# Designing a nanobody against a multi-sensor hybrid histidine kinase

The target is a multi-sensor hybrid histidine kinase from Burkholderiaceae, possibly a single domain of it.

Target sequence: MKTVLLVDDDPATIEAWTICMQEADCDVLCAYDGNAALALLAEHSVDIVVSDWMMPGLGGALLCQTMKNDNSLARIPFLMISGHPHPPAFVSYDGYLQKPVDMETLLSAVNRLCAAKTRPLY

Starting nanobody, numbered sequentially along the chain: QVQLVESGGGLAKPGGSLRLSCVATGTILNIMIMGWYRQAPGKDRELVAEIFGSGRAAYADSVKGRFTISRDDAKNAVYLQMSDLKSEDTAVYYCNIFAYVPGGSGNKLEEYWGQGTRVTVSS

Nothing here has been measured at the bench: every structure and every effect on binding is a model's prediction.

## N107T

Judged against the starting design, our first template, N107T confers diminished predicted binding. The binder's N107 sits in CDR3 and hydrogen-bonds to Q98, on a strand of the target. Threonine can also form hydrogen bonds, but it is shorter and branches close to the backbone, so it may not reach that partner. The mutant cannot be placed on the target with confidence, which leaves its contacts unknown. The template keeps N107.

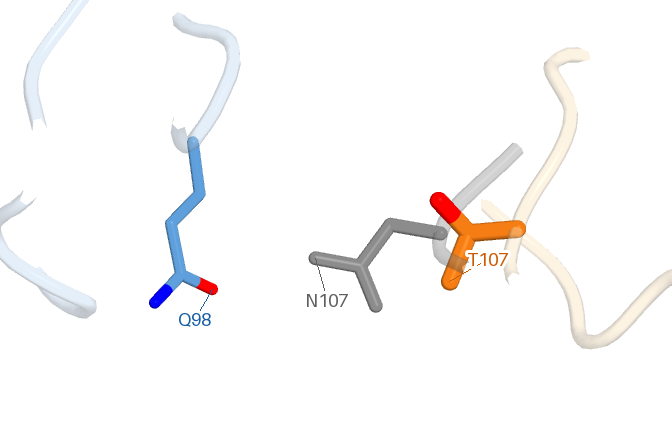
N107T near the target's Q98, with the old side chain in gray, the new one in orange and target residues in blue. The close-ups each come from a single predicted structure, whose polar contacts are dashed; the discussion ignores those that don't recur across predictions.

## N107D

The N107D variant is predicted to reduce affinity. Aspartate has nearly the shape of asparagine, but it carries a negative charge and cannot donate a hydrogen bond. No reliable pose emerges here either. Since both replacements fall short, we can infer that the contact with the target's Q98 suits a neutral amide of this length. The change is dropped.

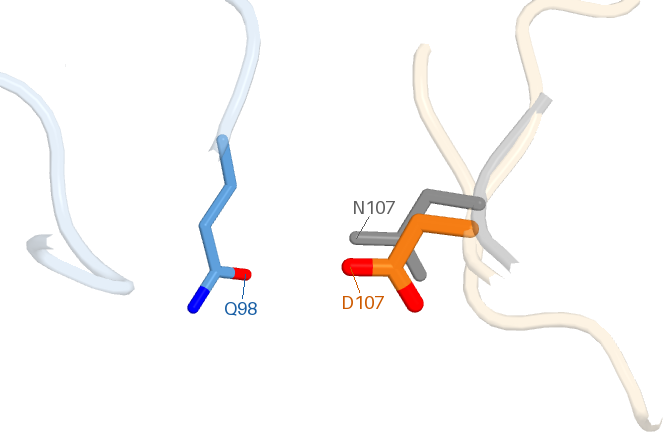
N107D shown with the target's Q98.

## L109Q

L109Q leaves the nanobody a much weaker binder in the model. The binder's L109, also in CDR3, packs against the target's strand residue L97 and helix residues T105, S108 and A109. Leucine supplies a nonpolar surface where these two elements meet. Glutamine is similar in size, but burying its amide costs hydrogen bonds to water. That is a plausible reason for the loss, although the mutant's pose is too uncertain to confirm it. L109 stays.

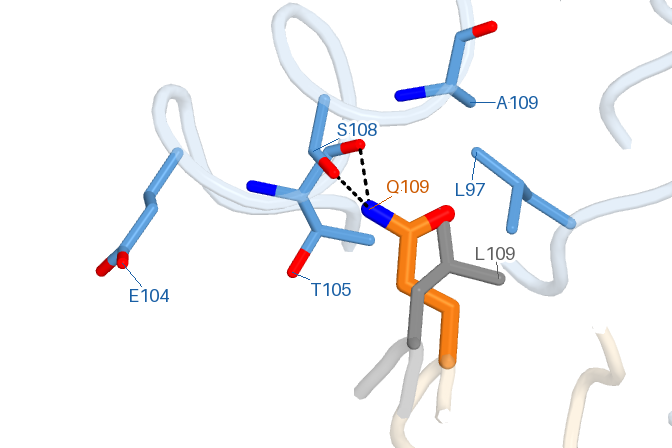
L109Q among the target's L97, E104, T105, S108 and A109.

## L109K

L109K pushes predicted binding sharply downward, and the model settles on no dependable complex. Lysine has a hydrocarbon stem, but it ends in a positive charge, and none of the target residues that the leucine packs against is acidic. As with glutamine, a polar tip seems a poor exchange for leucine's methyl groups. The template is unchanged.

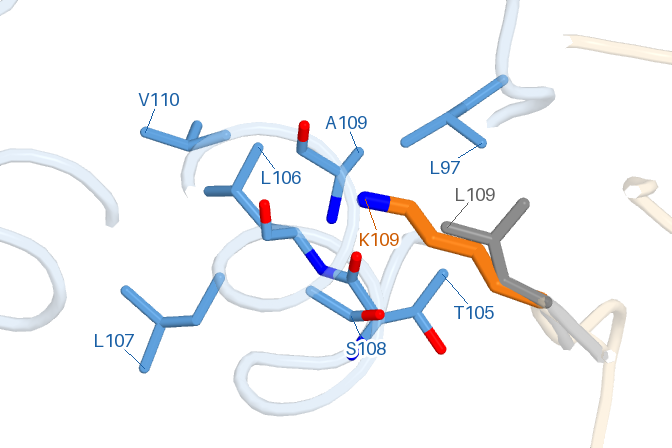
L109K, laid onto the earlier design's pose, with the target's L97, T105, S108, A109 and neighbouring residues.

## A58N

Relative to the template, A58N confers improved predicted binding. The binder's A58, in CDR2, only grazes the target's K117, T118 and R119, where a helix gives way to a loop. The new asparagine merely brushes K117, while elsewhere the binder's M32 gains packing on the target's L97. A small polar residue is reasonable at such an edge, but these contacts do not clearly explain the gain. A58N is carried forward in the new template.

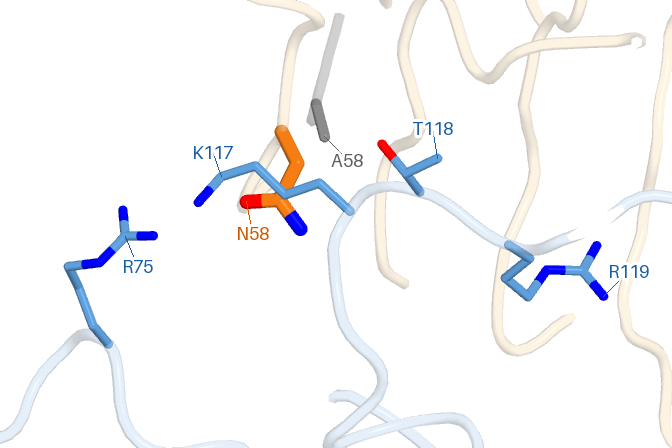
A58N with the target's R75, K117, T118 and R119.

## I33T

In the modelled complex, I33T is an affinity-reducing change. The binder's I33, in CDR1, packs on R112 and L113 of the target helix. Threonine still packs on R112 and adds a hydrogen bond to it, but gives up L113. The binder's M32 trades the target's L97 for R112, and the binder's L109 loses the target's T105. The new hydrogen bond apparently does not repay the lost nonpolar packing, so I33 is retained.

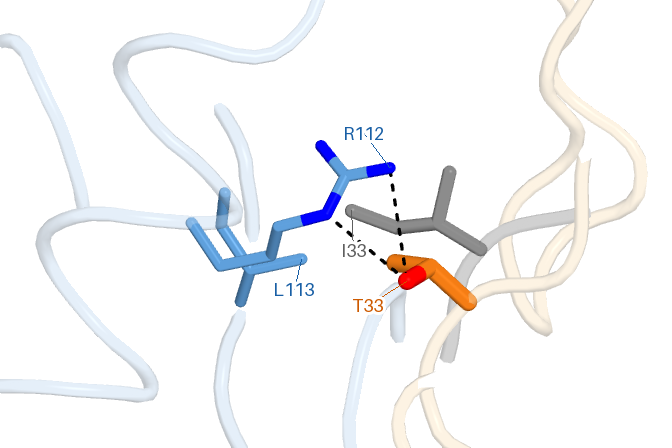
I33T beside the target's R112 and L113.

## N107T with N58 in place

Made on the template that carries N58, N107T leaves the nanobody a far weaker predicted binder. The binder's N107 hydrogen-bonds to the target's Q98 in this template too, and the threonine mutant again lacks a trustworthy pose. The direction matches the earlier result, though the drop is larger. Seeing it in both backgrounds strengthens the inference that asparagine's reach matters. The change is discarded.

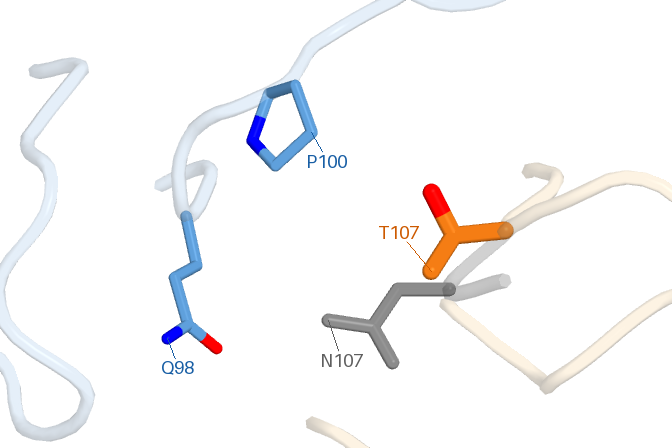
N107T with the target's Q98 and P100.

## Y100I

Y100I moves computed binding downward. The binder's Y100, in CDR3, packs on the target's L97 and hydrogen-bonds to the backbone of Q98. Isoleucine preserves that packing but has no polar group for the bond. Other contacts change too: the binder's N107 loses its bond to Q98, its L109 loses T105, and its M32 exchanges L97 for R112. Tyrosine may therefore help to seat its neighbours as well as binding in its own right. The template keeps it.

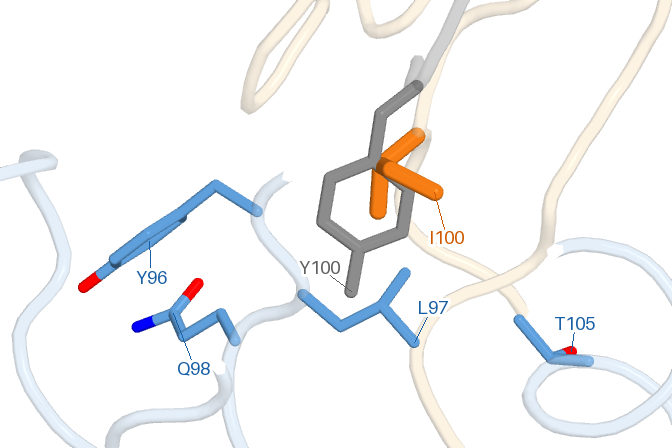
Y100I against the target's Y96, L97, Q98 and T105.

## F52K

Compared with the template, F52K confers weaker predicted binding. The binder's F52, in CDR2, packs on the target's L113. Lysine instead lies against the target's D94, without forming a salt bridge. The binder's R56 gains a hydrogen bond to the backbone of the target's A74, but the binder's K64 comes close to the target's K117, an unfavorable pairing of like charges. That repulsion, or the cost of partly burying the new charge, may account for the result. F52K is not adopted.

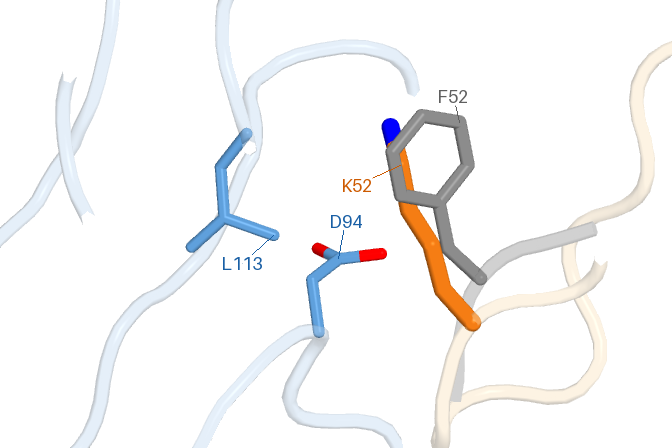
F52K with the target's D94 and L113.

## E50D

The E50D variant is predicted to cut affinity heavily. The binder's E50, in CDR2, forms a salt bridge with the target's R112. Aspartate keeps the charge and is shorter by just one methylene group, yet no convincing pose is found. The likely lesson is that a salt bridge depends on distance as well as charge, so even a conservative change can be costly. E50 remains.

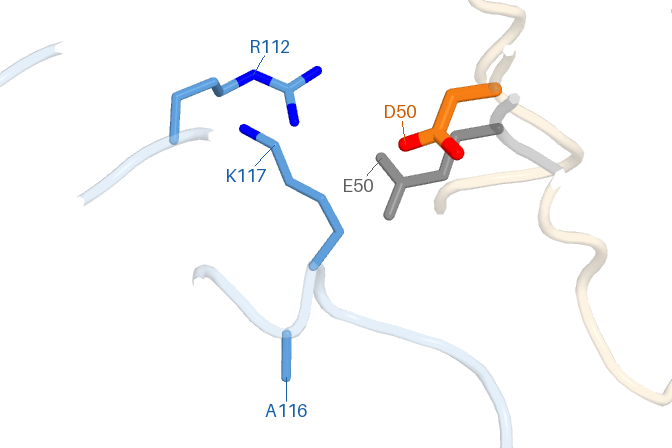
E50D near the target's R112, A116 and K117.

## E111L

E111L leaves the nanobody a much poorer binder by prediction. In the template, the binder's E111 in CDR3 makes a salt bridge with R119, in the loop near the target's C-terminus. Leucine cannot pair with that charge. Losing the bridge could explain the drop, but the mutant's placement is uncertain, and an effect on the shape of CDR3 is also possible. The glutamate is kept.

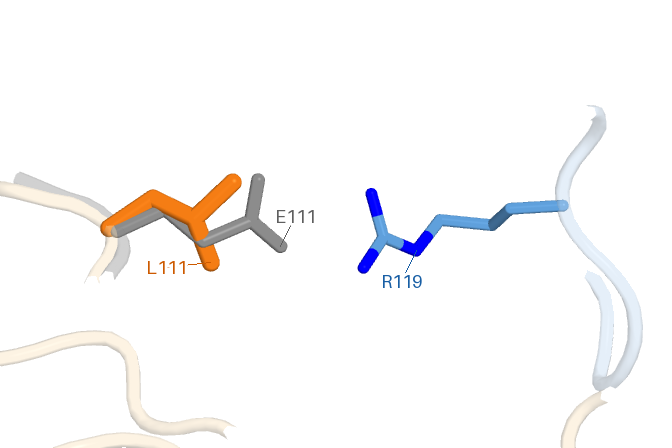
E111L, laid onto the earlier design's pose, with the target's R119.

## F98P

F98P drives modelled binding steeply downward. The binder's F98, at the start of CDR3, packs on the target's R112, and an aromatic face is generally a good partner for arginine. Proline removes that face, removes a backbone NH and restricts the chain's geometry. Without a reliable pose, we cannot separate lost packing from a distorted backbone. The template retains F98.

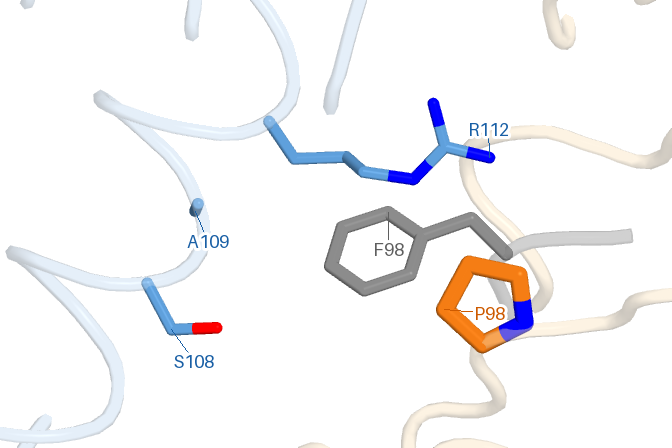
F98P with the target's S108, A109 and R112.

## Y100H

Set against the template, Y100H confers diminished binding in the model. Like tyrosine, histidine packs on the target's L97 and hydrogen-bonds to the backbone of Q98, and it also packs on Q98. The pose shifts, however. The binder's M32 swaps L97 for R112, its I33 loses L113, and its N107 bonds to the backbone of Q98 in place of the side chain.

Preserving the hydrogen bond at position 100 is evidently not enough. Isoleucine and histidine are both smaller than tyrosine and both disturb nearby contacts, which suggests that the full length of the side chain helps set the binder's position. Y100 stays.

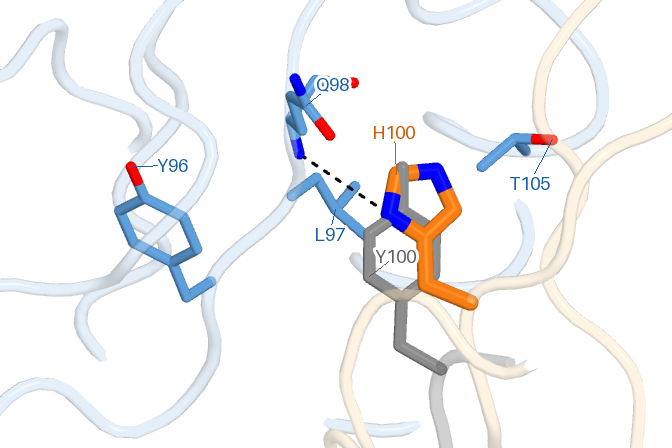
Y100H against the target's Y96, L97, Q98 and T105.

## M32I

For the modelled complex, M32I is a strongly affinity-reducing change. The binder's M32, in CDR1, packs on the target's G95, L97 and A109, spanning strand and helix. Isoleucine keeps G95 and touches L113, but loses L97 and A109. The binder's N107 also loses its hydrogen bond to Q98. Both side chains are hydrophobic, so shape is the likelier cause: isoleucine branches early and does not extend as far. The change is rejected.

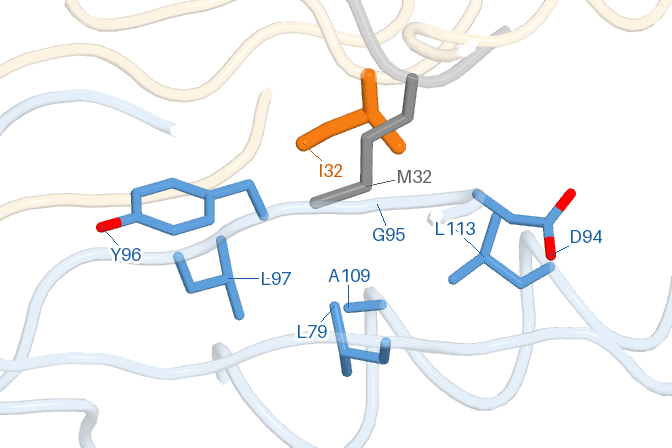
M32I among the target's L79, G95, L97, A109, L113 and neighbouring residues.

## L109Y

L109Y leaves the nanobody a far weaker binder in the prediction, with no dependable pose. The binder's leucine fits against the target's L97, T105, S108 and A109, whereas tyrosine brings a long, rigid ring tipped with a hydroxyl. Glutamine, lysine and tyrosine all reach further than leucine and all end in polar groups, so size, polarity or both could be responsible. The template keeps L109.

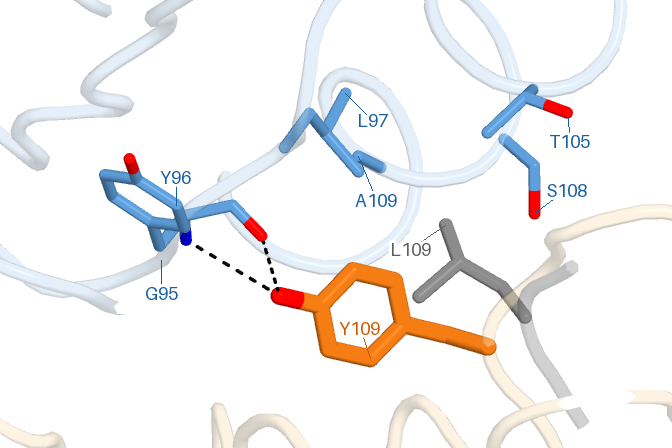
L109Y with the target's L97, T105, S108, A109 and neighbouring residues.

## Y59F

Y59F moves predicted binding essentially nowhere. The binder's Y59, in CDR2, has no consistent contact with the target, and phenylalanine only skims the target's K117. Removing a hydroxyl that the interface does not use would be expected to matter little. With no gain, the template stays as it is.

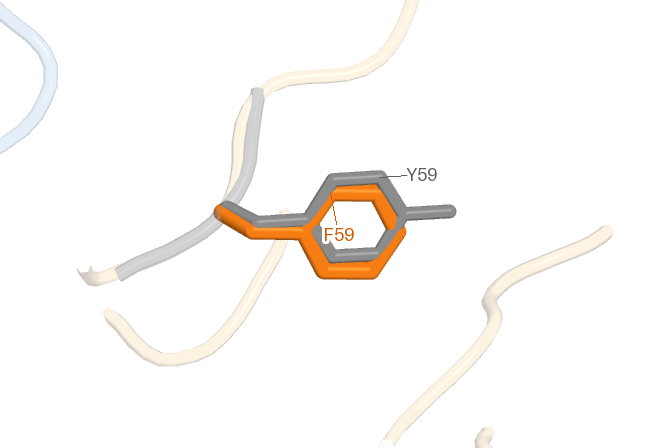
Y59F, with no target residue close enough to be drawn.

## F52L

Judged against the template, F52L confers stronger predicted binding. Phenylalanine at this CDR2 position packs on the target's L113, while leucine packs on D94 and A116. The binder's E50 also gains packing on A116, its S54 gains a backbone hydrogen bond to D94, and its Y100 gains packing on the target's Y96.

Lysine at this position also leaves L113 for D94, with the opposite outcome, so that switch alone cannot be the explanation. A compact, uncharged side chain probably lets the surrounding residues settle more closely. F52L joins A58N in the template.

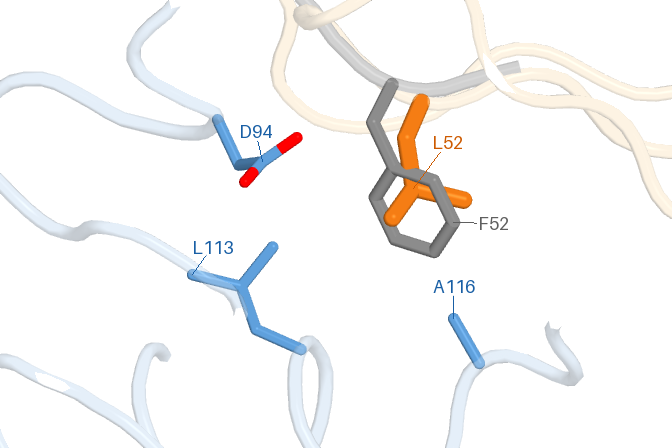
F52L with the target's D94, L113 and A116.

## M32F

The M32F variant is predicted to enhance affinity. In the current template, the binder's M32 packs on the target's G95, L97, A109 and L113. Phenylalanine keeps all of these and adds the strand residues L79 and Y96. Further away, the binder's framework residue L47 gains packing on the target's R119, and its E50 gains a salt bridge to that arginine.

Glycine has no side chain, so the target's G95 plausibly leaves room for a ring. Together with M32I, this suggests a hydrophobic hollow that needs reach and bulk to fill it. M32F is carried forward.

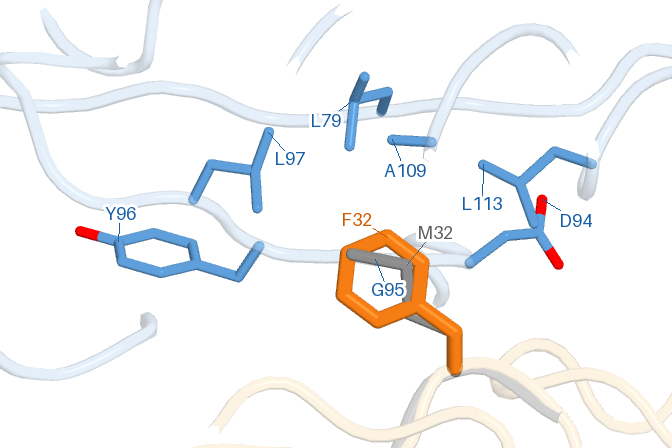
M32F among the target's L79, G95, Y96, L97, A109, L113 and D94.

## The resulting design

The best design overall combines M32F, F52L and A58N. It is predicted to bind far better than the starting nanobody, and its interface is modelled with confidence.

Final sequence: QVQLVESGGGLAKPGGSLRLSCVATGTILNIFIMGWYRQAPGKDRELVAEILGSGRANYADSVKGRFTISRDDAKNAVYLQMSDLKSEDTAVYYCNIFAYVPGGSGNKLEEYWGQGTRVTVSS

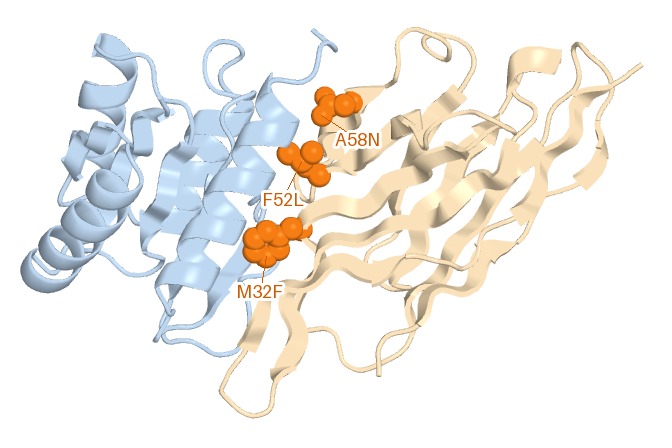
The whole final complex, with the target in pale blue, the binder in pale orange and side chains that differ from the start as orange spheres.

## What this target wants from a binder

The predictions favor nonpolar packing between the target's G95–Q98 strand and its T105–K117 helix. A large aromatic residue at binder position 32 fills this region best among those tried. Isoleucine at 33 covers the target's R112 and L113, leucine at 109 covers L97 and the adjoining helix, and leucine at 52 fits against D94 and A116.

Along the strand, the predictions favor keeping the binder's Y100 and N107, which hydrogen-bond to the target's Q98. The binder's N30 and S54 add bonds to Y96 and D94, though neither was varied. The target's R112 is best met by a full-length glutamate at binder position 50 and an aromatic ring at 98. Glutamate is also favored at 111, although its bridge to R119 is not among the final contacts. At the edge, asparagine is favored at 58, where in the final complex it hydrogen-bonds to the backbone of the target's A116 and packs on L121. Position 59 accepts tyrosine or phenylalanine.

The predictions argue against longer, polar-tipped residues at binder position 109, threonine at 33, lysine at 52, proline at 98 and leucine at 111. They also warn against shorter side chains at 32, 50, 100 and 107, and against a negative charge at 107. On this target, a replacement with similar chemistry is expected to work only if it also has the reach and shape to fit.